The binder covers a broad surface of the ribonuclease VapC from an unclassified Cellulomonas, taking in one edge of a β-sheet and the helices and loops around it.

Target sequence: MIYLDTSALAKLLIDEPESAALETWLEARPGPLLTSVLAQIELALTLARRGSPVGLGDELLRGVARLEINEPVRRRATTLRSMRALDAIHVATAIELDALAPGSVIVVTYDARMRAASASAGLATAGPA

Starting binder: KQRRFIRGRGFTLLVIWLLQIILKHTTSEEDKKKIKKSFLKFLREIEENEDPEFTLNVGGITLVSQ

Folding the sequences together gives this model.
Amino acid sequence: MIYLDTSALAKLLIDEPESAALETWLEARPGPLLTSVLAQIELALTLARRGSPVGLGDELLRGVARLEINEPVRRRATTLRSMRALDAIHVATAIELDALAPGSVIVVTYDARMRAASASAGLATAGPA
Amino acid sequence: KQRRFIRGRGFTLLVIWLLQIILKHTTSEEDKKKIKKSFLKFLREIEENEDPEFTLNVGGITLVSQ
């Protein structure tokens, strides 16, 4: 299972140096693409700052499974006290997902804080470039 | 072009993937048949419903319907 944070999702919408490598990496790997419902908010704000149509994010996210910030996720996020709140939500979501089949989740991110936080939680990480 | 590689990798694929995890931890063939039937019914209800407020809870995660 491939968990994408907002930094990775943005590269699928906006052509950046890493975008081609990310697409190749995703094509080589089977399995569902997942994110948090939080990513809808974060991506909309990112697109607005870039002057891009907000609807581009919604269309992309129809192709990605979205996970709620439910009670188990909220409870876990509060245990990640050294993290920024938004990072803690993504990491907690990925932890709860990975718990269904330990070792099954790869967190794809280009944010150094998110990558460090995910690795510290014992999650596999990738940033194809 | 970029959307070709994500097509069919979202909600429906995740539901199928979760079904496989559940079946792997199920020993009874009768229970496996019941679980498969329940998952197919859930997918059909989501497809037929105009208001996609359905949720699926598996372990510590909750999926948002499309």

All structures and binding effects here are computed, and none is measured in an experiment. Every mutation is in the binder, and each mutant is made from and compared with the baseline, the best design up to that point.

Q: Binder loop residue I6 rests on target L33, and W17, in the first helix, on target M1 and P32. What do I6→M and W17→Y do?

A: Predicted binding is improved, and this mutant becomes the baseline. M6 keeps target L33 and adds L60 and G63, while Y17 trades M1 for G31 and stays on P32. Flexible methionine may reach more nonpolar surface, though either mutation could supply the gain.

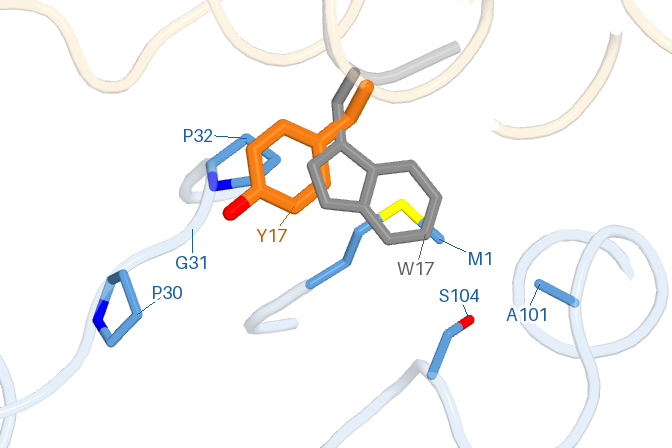
W17→Y near target M1, G31 and P32, with the old side chain gray, the new one orange and target residues blue. Only one of the repeated predictions is pictured each time, with dashes for its possible hydrogen bonds; only those that persist from model to model count as bonds in the text.

Q: Loop residue R9 hydrogen-bonds to the target backbone at L26, R29, G31 and L33, while S65, near the binder's end, grazes target R66. How do R9→V and S65→I fare?

A: The mutant ranks lower, and its position on the target is uncertain. Both mutations remove side chains capable of hydrogen bonding, but their effects cannot be separated.

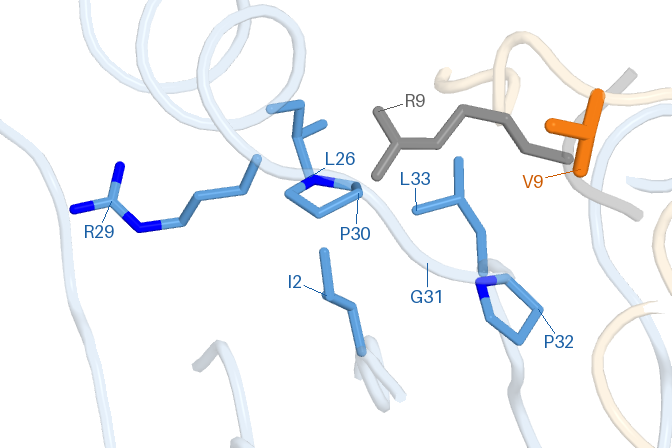
R9→V, overlaid on the baseline pose, near target L26, R29 and G31.

Q: Loop residue F5 lies against target L12, E23, L26 and E27, and helix residue L13 against target G31 and P32. What follows from F5→L and L13→F?

A: The predicted effect is negative. F13 keeps the same partners, but L5 loses target L12, and binder R3 loses its hydrogen bond to that residue and its salt bridge to E23. Leucine may fill this site less well than a ring.

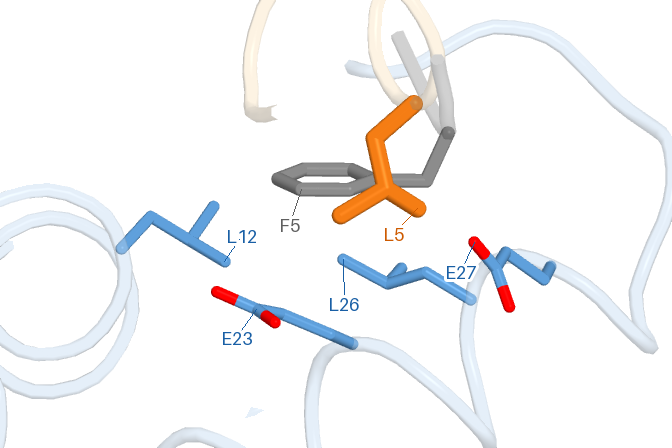
F5→L beside target L12, E23, L26 and E27.

Q: The binder's terminal Q66 only brushes target R62 and R66. What if Q66→I accompanies F5→L?

A: This mutant is predicted to bind more weakly. L5 touches only target E23 and E27, and I66 makes little contact. Binder R3 again loses its bonds, although Q2 picks up the target L12 backbone. The recurring loss casts suspicion on F5→L.

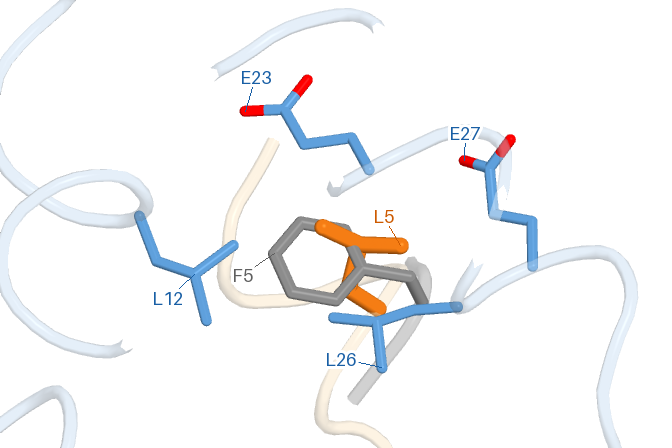
F5→L with target L12, E23, L26 and E27.

Q: Helix residue F11 is at the fringe of target A65, and loop residue G59 at the fringe of target L100. How do F11→M and G59→F compare?

A: They come out behind in the prediction. M11 remains marginal. F59 settles on target L100, but binder I21 and V58 lose that residue and I61 loses target L97. The new ring may crowd out existing contacts.

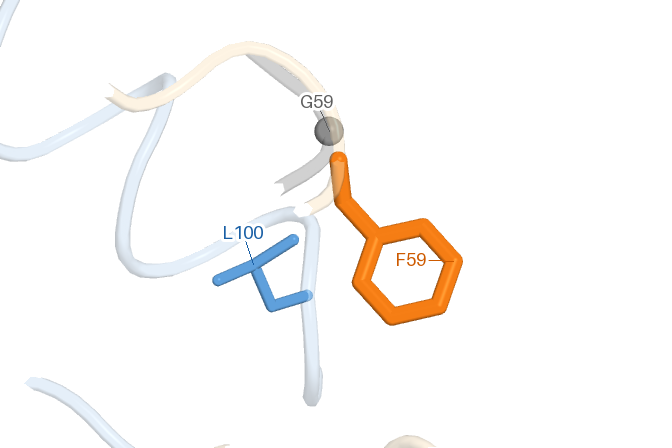
G59→F next to target L100.

Q: I61, in the binder's second strand, nestles among target L67, E96, L97 and L100. What happens with I61→S plus R9→I, at the arginine that bonds to the target backbone?

A: Predicted binding is sharply reduced, with no reliable placement of the binder. Small, polar serine is probably a poor match for a leucine-rich patch, though R9→I may contribute.

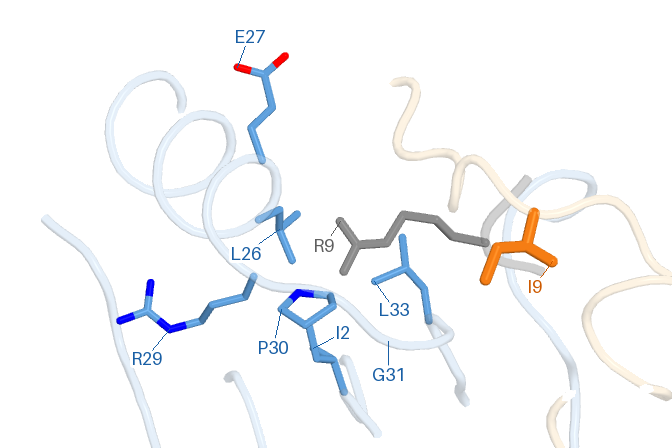
R9→I, superimposed on the baseline pose, near target L26, R29 and G31.

Q: Y17 covers target G31 and P32. What is the effect of Y17→M together with F5→L?

A: The pair ranks lower. M17 touches target M1 and P32, while L5 again lacks L12. Binder R3 gives up target L12 and E23 for a salt bridge to E59. The similar losses suggest that leucine unsettles this loop, but Y17→M is not cleared.

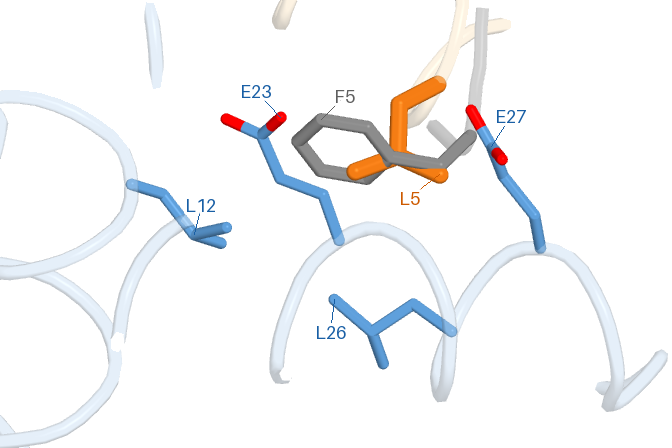
F5→L among target L12, E23, L26 and E27.

Q: Binder V64, in the second strand, pairs backbone to backbone with target R66 and touches E68. What about V64→P with F5→L?

A: The predicted effect is strongly negative, and no trustworthy pose emerges. Proline lacks the backbone NH used in strand pairing, which plausibly explains a larger drop than in the other F5→L mutants.

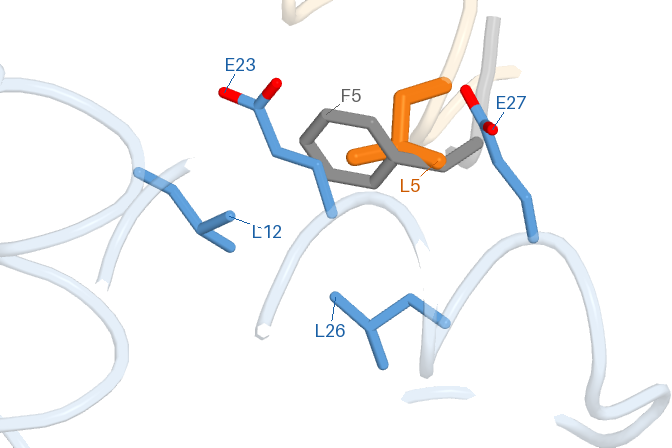
F5→L shown with target L12, E23, L26 and E27.

Q: R9 still bonds to the target backbone at L26, R29, G31 and L33. What does reversing its charge with R9→E do?

A: The mutant comes out ahead in the prediction and becomes the baseline. E9 has no lasting contact, and the binder shifts. Its K1 and R3 now form backbone hydrogen bonds with target D15 and L13, and Q2 meets L56, while M6 leaves L33. The gain seems to come from this new arrangement, which neither valine nor isoleucine delivered in their double mutants.

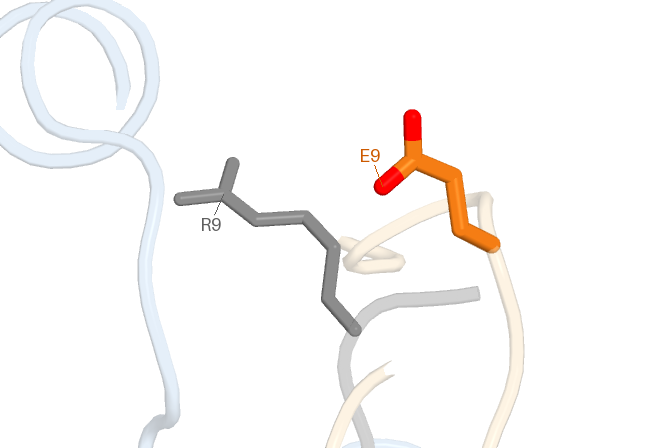
R9→E, with the old binder laid onto the new pose and no target residue near enough to draw.

Q: Q2, in the binder's opening loop, now leans on target L56. Does Q2→L matter?

A: Predicted binding is unchanged, so the baseline keeps Q2. L2 touches the same leucine, and a more hydrophobic side chain apparently adds little here.

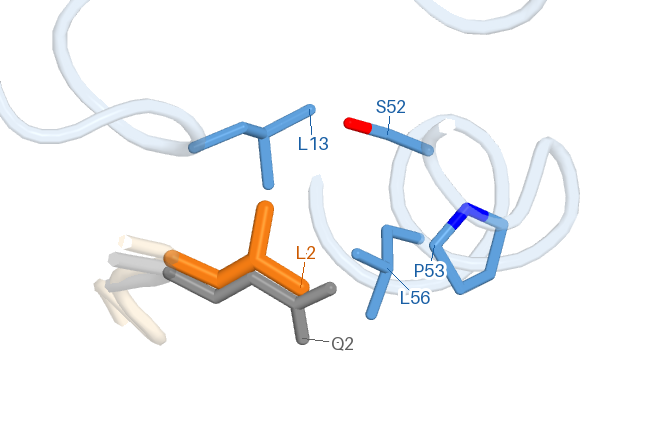
Q2→L near target L13, P53 and L56.

Q: R3 lies along target L13, I14, D15 and S19, bonds to the L13 backbone, and forms salt bridges with D15 and E23. What comes of R3→L?

A: It ranks about level and is not kept. L3 moves to target L60, and binder K1, Q2 and R4 lose contacts. The nonpolar contact may compensate, but the contacts do not really explain so little change.

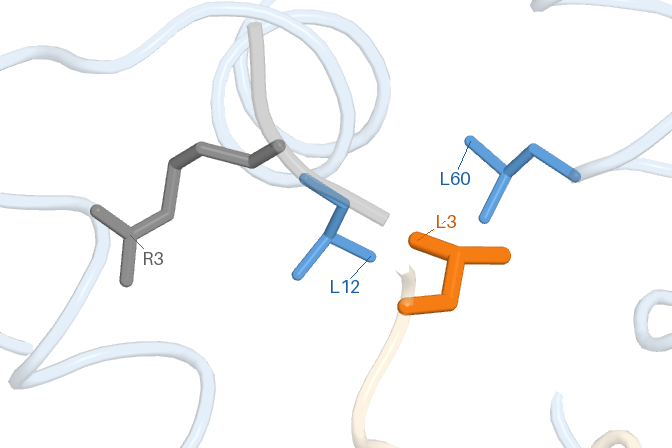
R3→L near target L12 and L60, with the old binder laid onto the new pose.

Q: L63, in the second strand, touches target A65 and L67. How does L63→V fare alongside Q2→L, at the contact with target L56?

A: The mutant is predicted to bind much more weakly. V63 keeps only target L67, L2 moves to L26 and E27, and binder K1 and R3 lose their backbone bonds. Since Q2→L alone is neutral, the shorter valine is the likelier cause, alone or in combination.

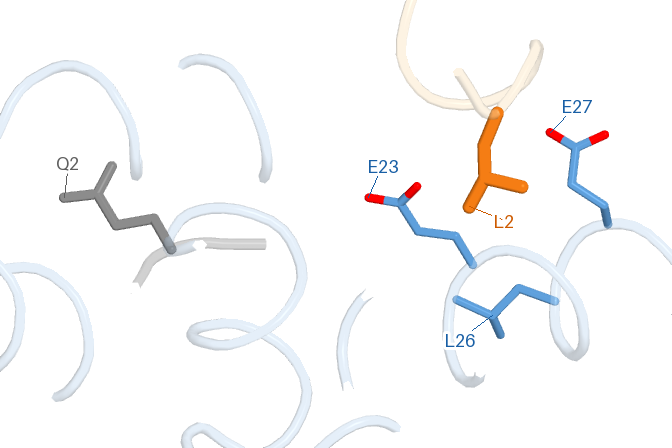
Q2→L near target E23, L26 and E27, with the old binder laid onto the new pose.

Q: E9 has no stable partner, and H25, in the first helix, rests on target A101. What do E9→Q and H25→K bring?

A: Predicted binding is reduced. Q9 stays unengaged, while K25 keeps target A101 and adds a hydrogen bond to the P102 backbone. Binder V64 loses its packing against target R66, but the contacts offer no clear explanation.

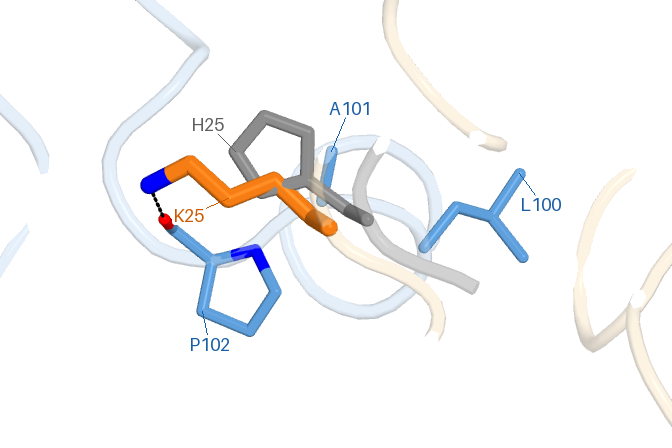
H25→K beside target L100, A101 and P102.

Q: M6 now just skims target E59, and the backbone of loop residue G60 hydrogen-bonds to target N70. What happens with M6→F and G60→F?

A: The mutant falls far behind in the prediction, and its pose is unresolved. Replacing glycine may strain the turn leading into the second strand, although the ring at position 6 could also be responsible.

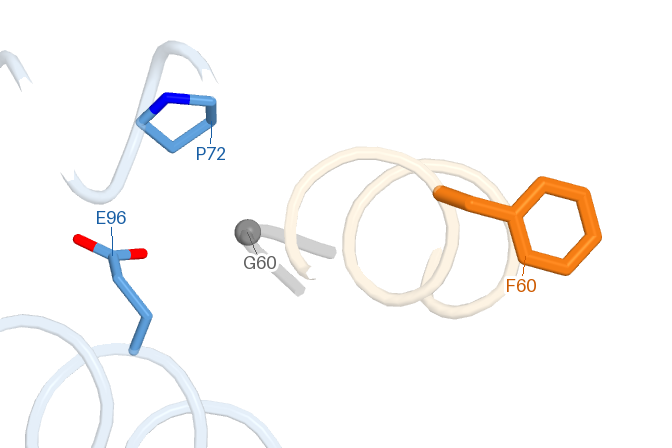
G60→F, overlaid on the baseline pose, near target P72 and E96.

Q: F5 now contacts target L12, E23 and L26, and helix residue L14 contacts target P32, V64 and A65. What is the result of F5→I and L14→F?

A: This pair ranks much lower and cannot be placed with confidence. Isoleucine may underfill one site, or phenylalanine overfill the other.

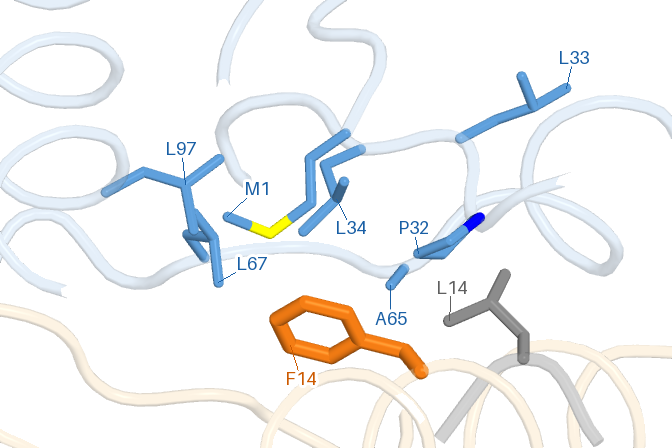
L14→F near target P32, L34, A65 and L67.

Q: E48, in the second helix, makes no regular target contact, and S65 bonds through its backbone to target R66. How do E48→A and S65→N perform?

A: The predicted effect is positive, giving a new baseline. A48 remains out of contact and N65 keeps the backbone bond. Binder Q2 gains target P53, while Q66 loses target R62. Alanine favors helices and might steady the fold, but the contacts do not explain the gain or assign it to either mutation.

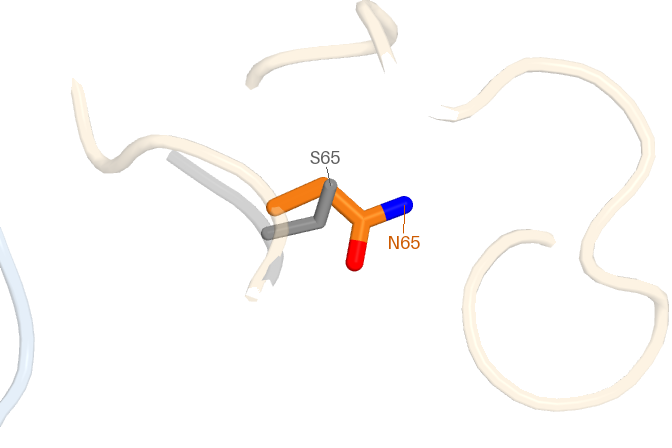
S65→N, with no target residue near enough to draw.

Q: On this baseline, R3 still engages target L13, D15 and E23, among others, and E9 is free. What about R3→L with E9→Q?

A: Predicted binding is essentially unchanged, and the baseline stands. L3 touches target L13, E59 and L60, Q9 stays free, and binder K1 and Q2 lose contacts. The opening loop seems able to settle in more than one way.

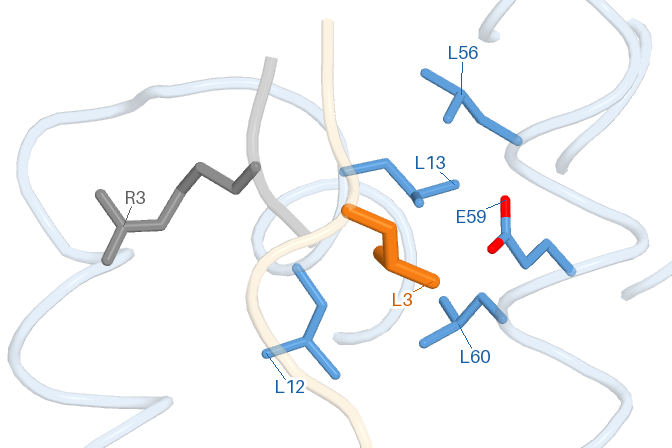
R3→L near target L13, E59 and L60, with the old binder laid onto the new pose.

Q: What does E9→Q do by itself, at that unengaged loop position?

A: It ranks about the same and is not adopted, despite a new hydrogen bond to the target P30 backbone. The negative charge therefore seems dispensable. This also points to H25→K as the cause of the earlier drop, though on a different baseline.

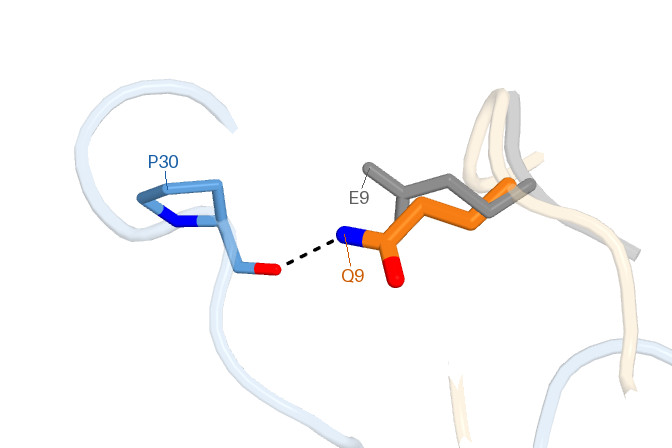
E9→Q beside target P30.

Q: I61 sits among target L67, E96, L97 and L100, and Q66 grazes target R66. What follows from I61→L and Q66→N?

A: Predicted binding is greatly reduced. L61 keeps the same neighbors and N66 hydrogen-bonds to target R66, but binder Q2, L18 and V58 lose target P53, P32 and L100, respectively. Isoleucine's β-branched shape may suit the strand better, though neither mutation is tested alone.

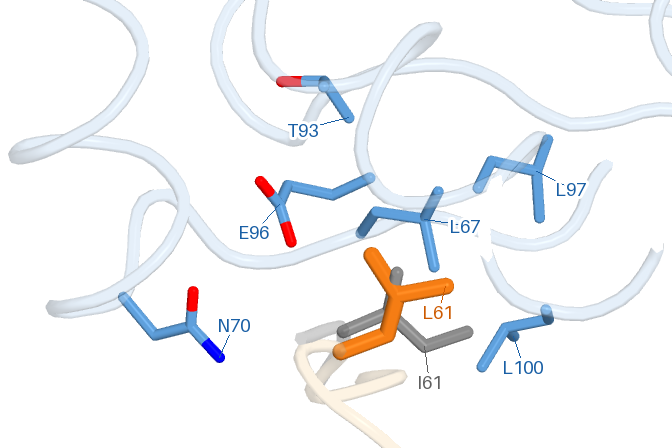
I61→L among target L67, E96, L97 and L100.

The best design overall carries I6→M, R9→E, W17→Y, E48→A and S65→N. It ranks far higher than the start in predicted binding, and its interface is modelled with confidence.

Final binder: KQRRFMRGEGFTLLVIYLLQIILKHTTSEEDKKKIKKSFLKFLREIEANEDPEFTLNVGGITLVNQ

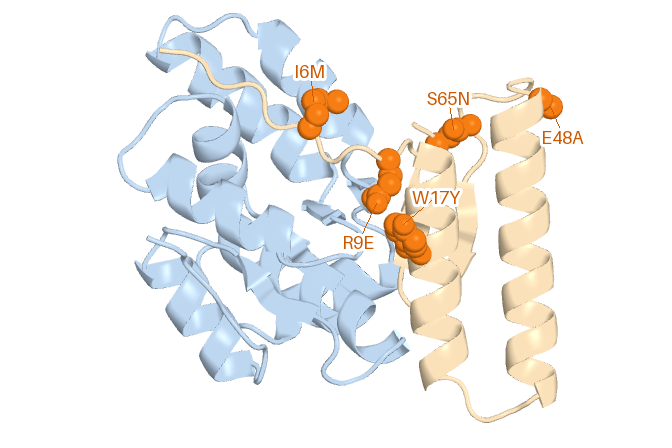
The final complex, with the target pale blue, the binder pale orange and side chains that differ from the start as orange spheres.

The predictions favor a binder strand paired with the target's sheet edge, T62 and V64 bonding to the backbone of target E68 and R66. Nonpolar I61 and L63 sit against target L67, with I61 also reaching L97 and L100. The first helix supplies hydrophobic and aromatic side chains, L14, Y17, L18 and I21, around target P32.

In the opening loop, the predictions favor aromatic F5 against target L12, E23 and L26. Binder R7 ends up bonding to the backbone of target L26, R29 and G31, as R9 once did, and position 9 does as well with glutamine as with glutamate. Positions 2 and 3 each tolerate leucine.

The changes to avoid, inferred largely from double mutants, are proline in the pairing strand, bulk at G59 or G60, smaller side chains at F5 or L63, replacement of I61 and lysine at position 25. An added hydrogen bond or nonpolar contact does not by itself ensure tighter predicted binding.